# Reading a nanobody interface on 2-keto-4-pentenoate hydratase

Target, 2-keto-4-pentenoate hydratase from Actinophytocola (possibly one domain of it): MTAARFSPGALVEGPAAASIAFVLGSDVDGGTVWDVLAATRALCPVIVTGDRHVLGSPVPVPPVDLRLLGVVLERGGEVVATAAGAAQGHPAAAVAALGPLRAGEIVVTGPLASVGEVRSGDVLVASVGRLGSVEAAVV

Starting nanobody: QVQLVESGGGLVQAGDSLRLSCAASGRTDLLTHMGWFRQAPGKERERVASIKVADGSTDYADSVKGRFTISRDNAKRTLYLQMNTLKPEDTAVYYCAALNEYGILYWGQGTQVTVSS

Structure prediction before any mutation:
């Protein structure tokens, strides 16, 4: 799964995931981790269902290896999936692969910690080490 | 871990020169890239200049090309930015940044450069 531009929306039934969003503070023309990280204003934890994203609060990029961040998806207070930030390679490399990006754009990594089905009324929490968590209910 | 500390900023007149320094300490042996960035009030942070550690190749923003020079000392623990022919548009907080082999990006706390007309 590749990174995608942010597409806000209510969480829906079906597969769900926890991911990371990159909030860009400047343009990205190059295709390297250096280019993306230097341009990133903040990171967010993300809940993904379908093509819809719910973002947590933005956090400045921490000086850590993003591949090693713990990623946890909870449903109804129970852990249903875990992963590391490296589940699909370096997260910033995935962002760089989208090509040119502009200041103000938000890019979400491919799913990191996934579960096959959530249902209306489920409360999901995506947590990412150093970035905090985001909670939302499935409609 | 890498710590970066900028110095050399100040208030100068248009046309003046300044030299910024960035002292790097800690695990600096694994760095792959270093660079200078700047942010003016109300504007996005922009790249000023960068250098690749492996081959010393440099890259500059168009707005500073020919006026600014990035360099490292032979001990490879201090990064410099020589800024010549300064303009009021160069007024900003200047930040040192470094990336290591693990993709960890470190930033300094910044040094203010103010260029009056």
């Amino acid at each position: 799964m590749t990174a995608a531009r942010f597409s806000p929306g209510a969480l829906v039934e079906g597969p769900a995931a926890a991911s990371i969003a990159f909030v860009l503070g400047s343009d990205v023309d190059g295709g390297t981790v250096w280019d993306v990280l230097a341009a990133t204003r903040a990171l967010c934890p993300v809940i993904v269902t379908g093509d819809r994203h719910v973002l947590g609060s933005p956090v400045p990029v921490p000086p850590v290896d993003l591949r090693l961040l713990g990623v946890v998806l909870e449903r109804g207070g129970e852990v249903v999936a875990t992963a590391a930030g490296a589940a699909q390679g370096h997260p910033a490399a995935a962002v760089a692969a989208l090509g040119p990006l502009r200041a103000g754009e938000i890019v979400v990594t491919g799913p990191l910690a996934s579960v096959g089905e959530v249902r209306s009324g489920d409360v999901l929490v995506a947590s990412v080490g150093r970035l905090g968590s985001v909670e939302a209910a499935v409609v | 871990q890498v710590q970066l500390v900028e110095s050399g900023g100040g208030l100068v007149q248009a046309g003046d020169s300044l030299r910024l320094s960035c002292a790097a300490s800690g695990r600096t042996d694994l760095l792959t890239h270093m660079g200078w960035f700047r942010q003016a009030p109300g504007k996005e942070r922009e790249r000023v200049a960068s250098i690749k550690v492996a081959d010393g190749s440099t890259d500059y923003a168009d707005s500073v090309k020919g006026r600014f020079t990035i360099s490292r000392d032979n001990a490879k623990r201090t990064l410099y930015l020589q800024m010549n022919t300064l303009k009021p548009e160069d007024t900003a907080v200047y930040y040192c940044a470094a990336l290591n082999e693990y993709g960890i990006l470190y930033w300094g706390q910044g040094t203010q450069v103010t260029v009056s007309s």

The site centred on a helical stretch of the target carrying Val33, Trp34, Leu37 and Ala38, flanked by Pro63, Val64, Asp65, Arg67 and His90. The target's Trp34 lay against the binder's His33, Phe37, Ser50, Ala97, Leu99 and Leu105. In the binder's CDR3, Ile104 covered the target's Pro63 to Asp65, and Tyr106 also met Pro63. From the framework, Phe37 and Trp107 rested on the target's Ala38, and Glu44 on its Gly25.

Numbering is sequential along each chain, not by an antibody scheme. All structures and outcomes here were computed, and none was measured experimentally. Each candidate was built on, and compared with, the best design so far, called the template. Mutations are always in the binder.

## The surface around the target's Trp34 and Leu37

The first candidate, Ser50→Phe + Tyr102→Ile, made the modelled interface deteriorate sharply. Ser50, in CDR2, had sat against the target's Trp34, while Tyr102, in CDR3, had only brushed its Asp65, Arg67 and His90. No reliable binding pose emerged for the mutant. A phenyl ring needs far more room than serine, and isoleucine lacks tyrosine's hydroxyl, but the two effects could not be separated.

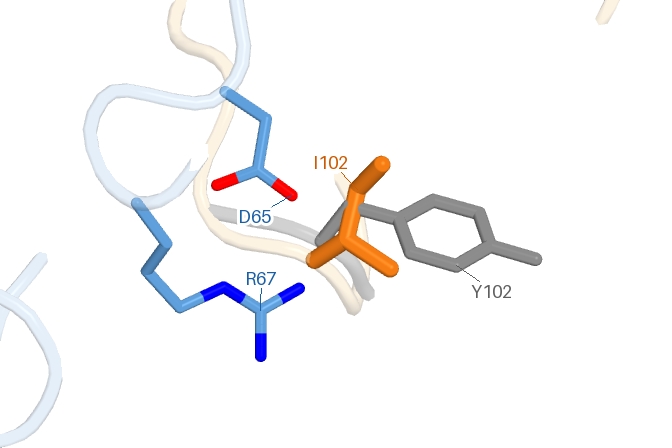
Tyr102→Ile overlaid on the template's pose near the target's Asp65 and Arg67, with the old side chain gray, the new one orange and target residues blue. In every panel, a dashed line is a polar contact in that particular model; the description keeps to bonds found in a majority of the models.

With Gly35→Ala alone, the modelled interface deteriorated severely. This CDR1 glycine had grazed the target's Trp34, and adding just a methyl group left no dependable pose. The absence of a side chain probably provides room for the tryptophan's indole ring.

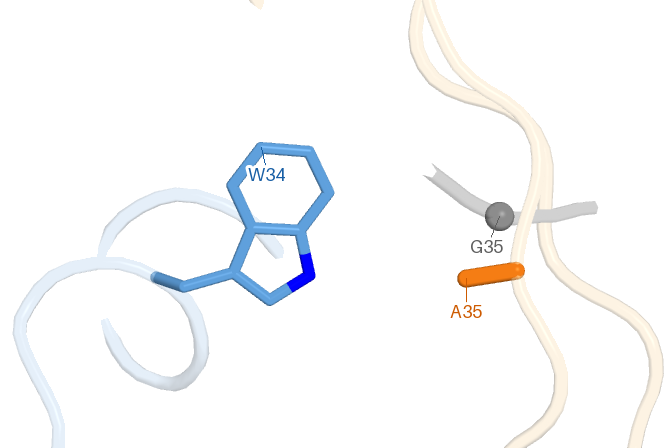
Gly35→Ala beside the target's Trp34.

Leu105→Glu also brought a large deterioration. The CDR3 leucine had nestled against the target's Trp34 and Leu37, whereas the glutamate version could not be placed with confidence. Burying a carboxylate against nonpolar side chains means stripping its water with little in return, a likely reason for the loss.

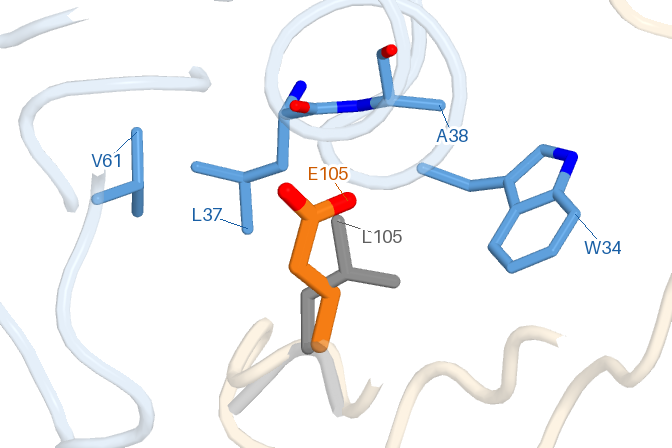
Leu105→Glu overlaid on the template's pose, with the target's Trp34, Leu37, Ala38 and Val61.

For Ser50→Gly + Leu99→Ile, the modelled interface deteriorated, though less drastically. Both original residues had leaned on the target's Trp34, and the pose became uncertain. Glycine removes a side chain and isoleucine moves a branch closer to the backbone, so either could have loosened the fit around the ring.

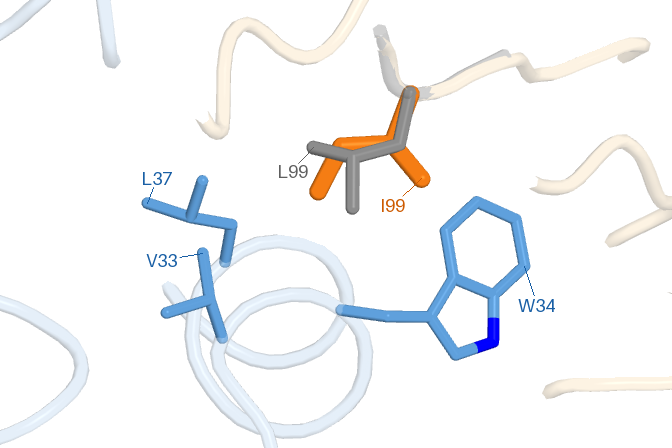
Leu99→Ile overlaid on the template's pose, with the target's Val33, Trp34 and Leu37.

A steep deterioration followed Leu105→His. No convincing pose remained to replace leucine's contacts with the target's Trp34 and Leu37. Histidine is flat, polar and often uncharged, which suggests that this spot needs leucine's greasy character or shape, and that merely avoiding charge is not enough.

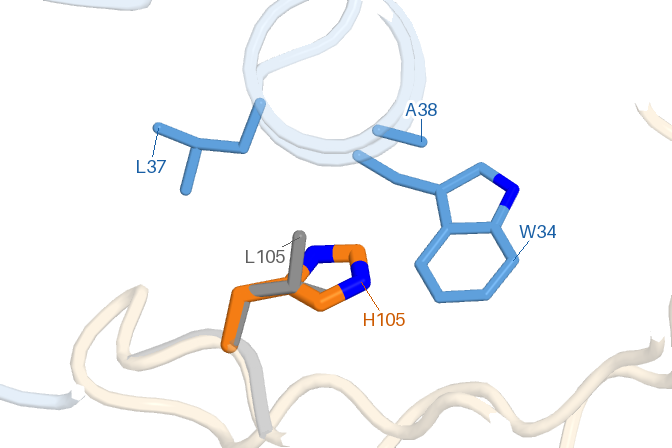
Leu105→His overlaid on the template's pose, with the target's Trp34, Leu37 and Ala38.

Ala98→Gly + Leu105→Asn left the modelled interface much poorer. Ala98, in CDR3, had been at the fringe of the target's Trp34, while Leu105 lay firmly against it, and the mutant had no trustworthy pose. A polar amide at 105 fit the pattern of the earlier replacements, although a more flexible backbone at 98 may have contributed.

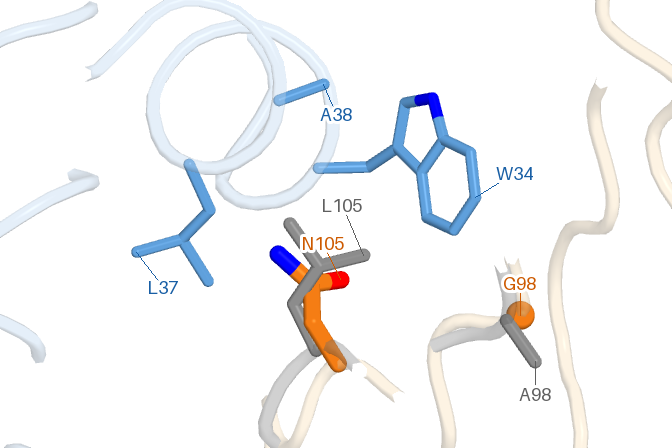
Leu105→Asn + Ala98→Gly near the target's Trp34, Leu37 and Ala38.

With His33→Arg, the modelled interface improved. Like the histidine before it, the CDR1 arginine lay against the target's Trp34, so the gain came without a new partner. Arginine's long chain and flat, positive guanidinium group can both sit well on an aromatic ring, which may explain the preference. This candidate became the template.

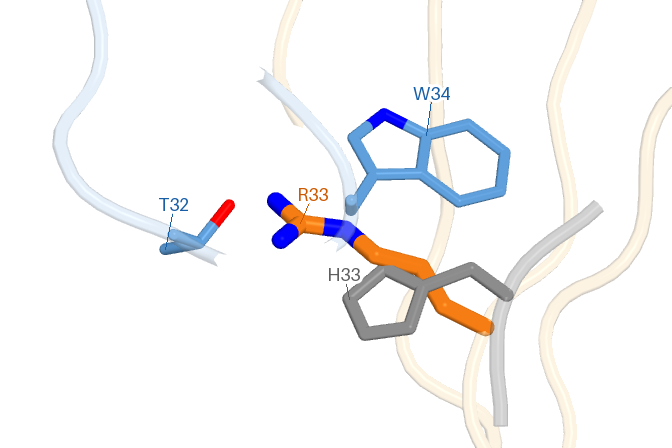
His33→Arg with the target's Thr32 and Trp34.

## The CDR3 loop near the target's Val33 and His90

Glu101→Ser + Gly103→Asn caused the modelled interface to deteriorate heavily. The binder's Glu101 had no consistent target contact, and its Gly103 only skimmed the target's Val33, Leu37 and His90. The mutant yielded no reliable pose, which such thin contacts did not explain.

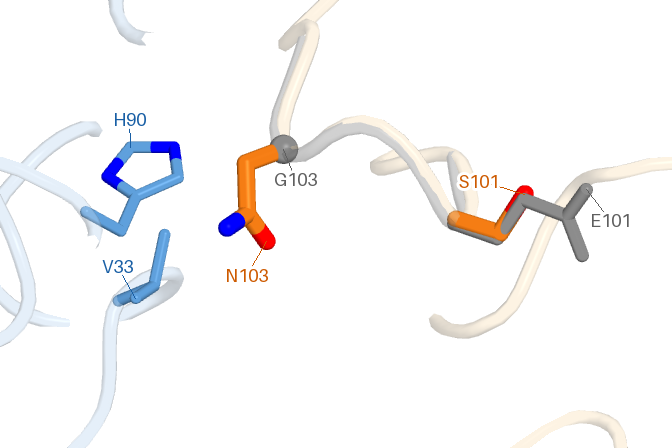
Gly103→Asn + Glu101→Ser overlaid on the template's pose, with the target's Val33 and His90.

Asn100→Asp + Gly103→Asn improved the modelled interface greatly. Position 100 made no steady contact before or after, but Asn103 now settled against the target's Val33 and His90, where glycine had hardly reached. Meanwhile the binder's Ala97 eased away from the target's Trp34.

Asparagine offers more surface than glycine and can still adopt unusual turn geometries. Yet the same mutation was in the previous candidate, so it cannot take the credit alone. Its neighbours may matter through loop shape or charge, since this candidate kept Glu101 and added Asp100. Both mutations joined Arg33 in the template.

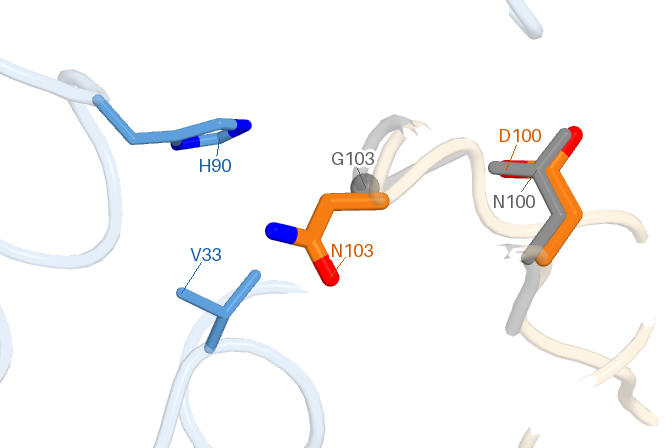
Gly103→Asn + Asn100→Asp with the target's Val33 and His90.

## The walls around the target's Trp34

The modelled interface deteriorated badly with Ser50→Val + Ala97→Tyr. Ser50 had pressed on the target's Trp34, Ala97 at the base of CDR3 had touched it lightly, and the mutant found no credible pose. Both replacements add bulk near the indole, so crowding was plausible, though neither was tested alone.

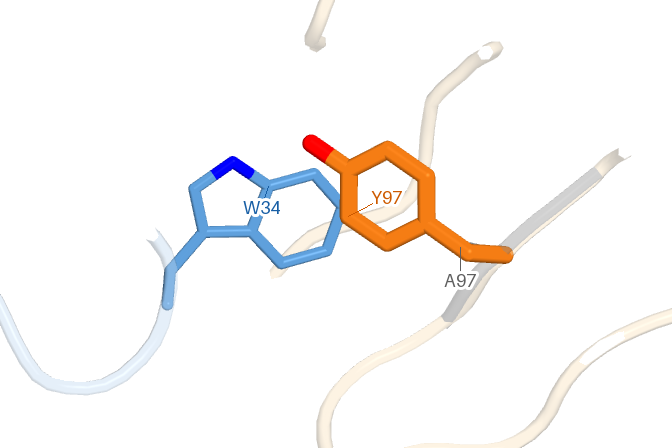
Ala97→Tyr overlaid on the template's pose beside the target's Trp34.

Arg33→Phe + Ala97→Leu produced another major deterioration. The binder shifted on the target, and neither new residue held a steady contact, where both old ones had reached Trp34. The binder's Phe37 also lost the target's Trp34, and its Trp107 lost Ala38. Extra hydrophobic surface apparently could not make up for a changed fit.

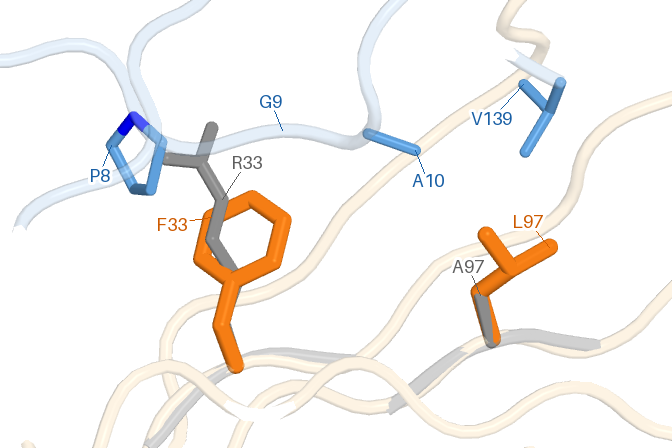
Arg33→Phe + Ala97→Leu, with the old binder overlaid on the new pose near the target's Pro8, Gly9, Ala10 and Val139.

After Arg33→Ile + Gly35→Thr, the modelled interface was far worse. The pair replaced arginine's contact with the target's Trp34 and filled the space at the neighbouring glycine, leaving no well-defined pose. Since alanine at 35 had already been too much, threonine could have been sufficient cause, and the cost of Ile33 remained unknown.

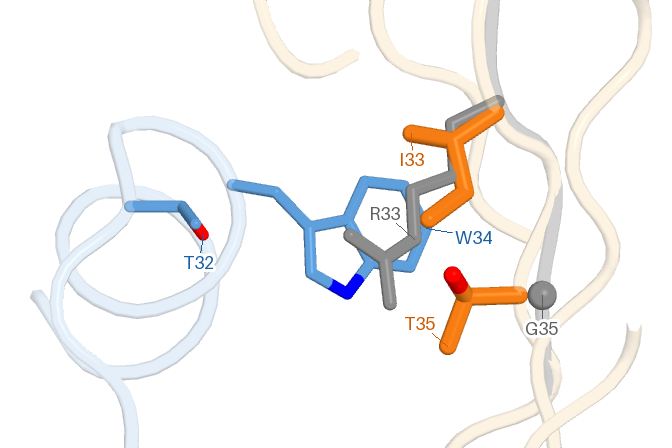
Arg33→Ile + Gly35→Thr overlaid on the template's pose, with the target's Thr32 and Trp34.

## The rim by the target's Asp65, and the edges of its Trp34

Ala97→Asp + Tyr102→Glu led to a pronounced deterioration. Ala97 had been in light contact with the target's Trp34, and Tyr102 with its Asp65, Arg67 and His90. The mutant could not be positioned reliably. Aspartate may have been costly to bury near the indole, while glutamate faced a rim of mixed charge, so the blame stayed unassigned.

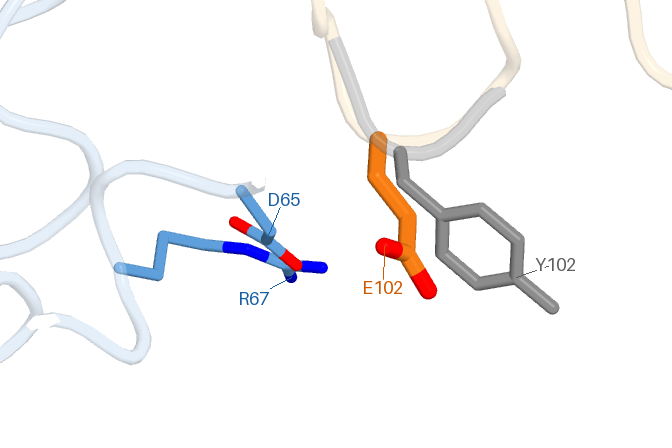
Tyr102→Glu overlaid on the template's pose, with the target's Asp65 and Arg67.

Tyr102→Arg left the modelled interface essentially unchanged. Arginine brushed the target's Asp65, Arg67 and His90, just as tyrosine had. Any attraction to Asp65 may have been offset by Arg67, or the position may simply be too peripheral to matter much. The template kept tyrosine.

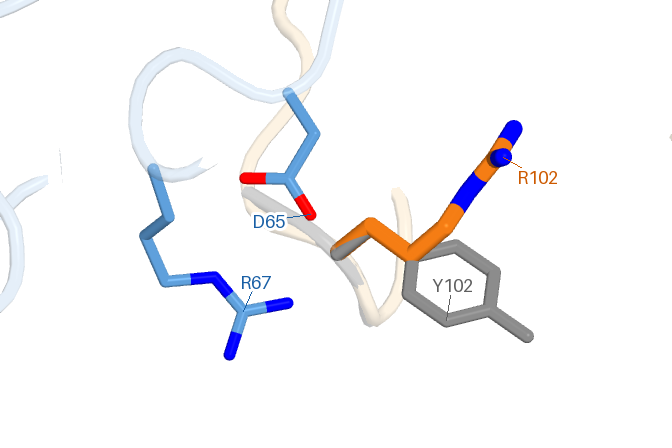
Tyr102→Arg with the target's Asp65 and Arg67.

Ala98→Tyr likewise made little difference. Despite its size, tyrosine only grazed the target's Trp34, as alanine had. This side chain probably points away from the indole, since adjacent residues in a strand face opposite ways. Alanine stayed in the template.

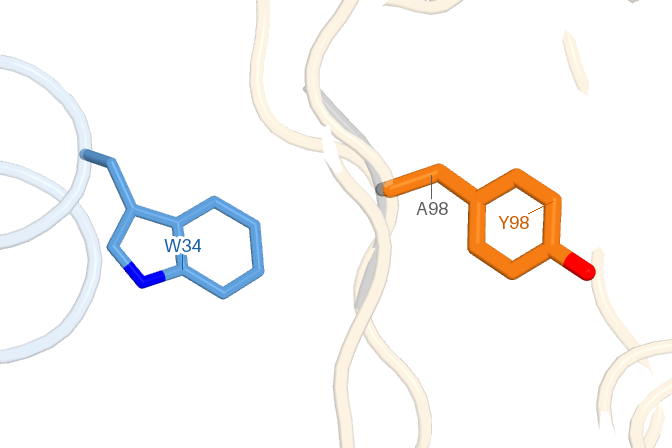
Ala98→Tyr near the target's Trp34.

With Gly35→Met, the modelled interface deteriorated dramatically. Glycine's slight contact with the target's Trp34 gave way to no dependable pose at all. Even a flexible, nonpolar side chain was not accommodated, reinforcing the inference that position 35 supplies empty space.

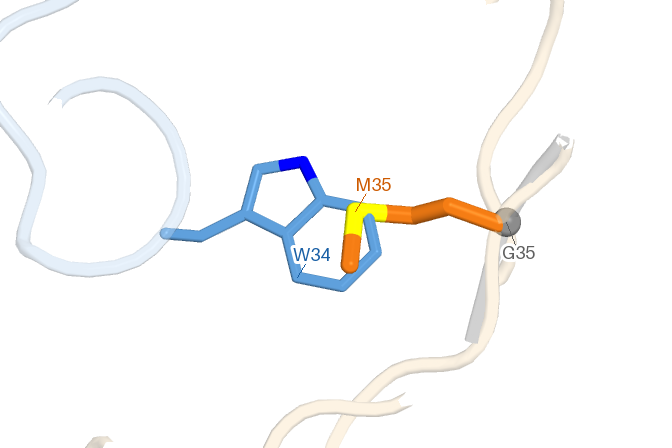
Gly35→Met overlaid on the template's pose beside the target's Trp34.

Ser50→Phe + Ile104→Val gave a clear deterioration in the modelled interface. The pose survived, with Phe50 on the target's Trp34 and Val104 on its Pro63, Val64 and Asp65, the same partners as before. Phenylalanine could therefore fit at 50, at least in this template. A less comfortable fit there, or valine's smaller surface, might account for the decline, but the contacts did not settle it. Neither mutation was kept.

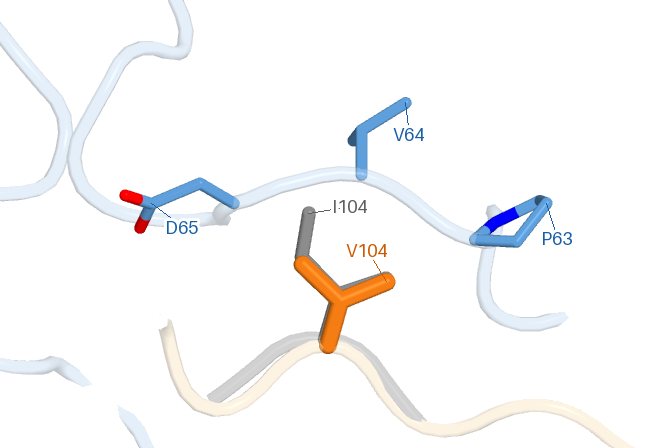
Ile104→Val with the target's Pro63, Val64 and Asp65.

## The whole interface

The best design carried His33→Arg + Asn100→Asp + Gly103→Asn. Its modelled interface was confidently placed and greatly improved over the start.

Final sequence: QVQLVESGGGLVQAGDSLRLSCAASGRTDLLTRMGWFRQAPGKERERVASIKVADGSTDYADSVKGRFTISRDNAKRTLYLQMNTLKPEDTAVYYCAALDEYNILYWGQGTQVTVSS

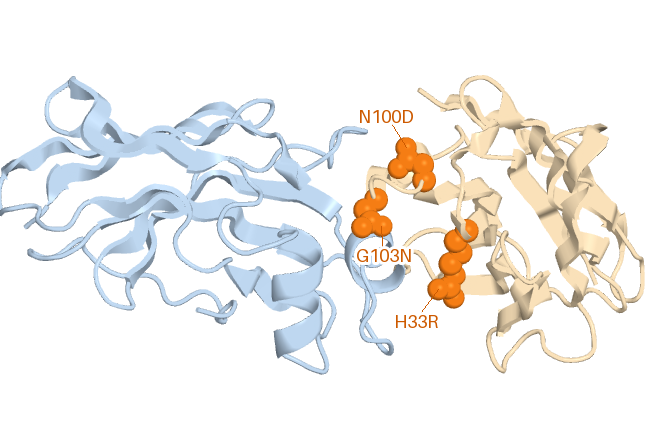
The final complex, with the target pale blue, the binder pale orange and the side chains that differ from the start as orange spheres.

The predictions favor a binder that closely surrounds the target's Trp34. That meant arginine at binder position 33, together with the original Phe37, Ser50, Leu99 and Leu105. Two of the clearest preferences were glycine at 35, apparently to leave room, and leucine at 105, whose nonpolar side chain met the target's Trp34, Leu37 and Ala38. Keeping Ser50 and Ala97 small also looks favorable, although they were only ever changed alongside other residues.

Around that centre, the predictions favor Asn103 against the target's Val33 and His90, in a loop that also holds Asp100 and Glu101. The binder's Ile104 and Tyr106 provided hydrophobic cover for the target's Pro63 region, and its Trp107 for Ala38. Binder positions 98 and 102 each accepted a very different side chain without gain. The binder's Glu44 ended up against the target's Ser26 and close to the like-charged Asp27, a possible liability that went untested.

What the predictions disfavor is a side chain at 35, a polar or charged residue at 105 and, less certainly, added bulk or charge at 97.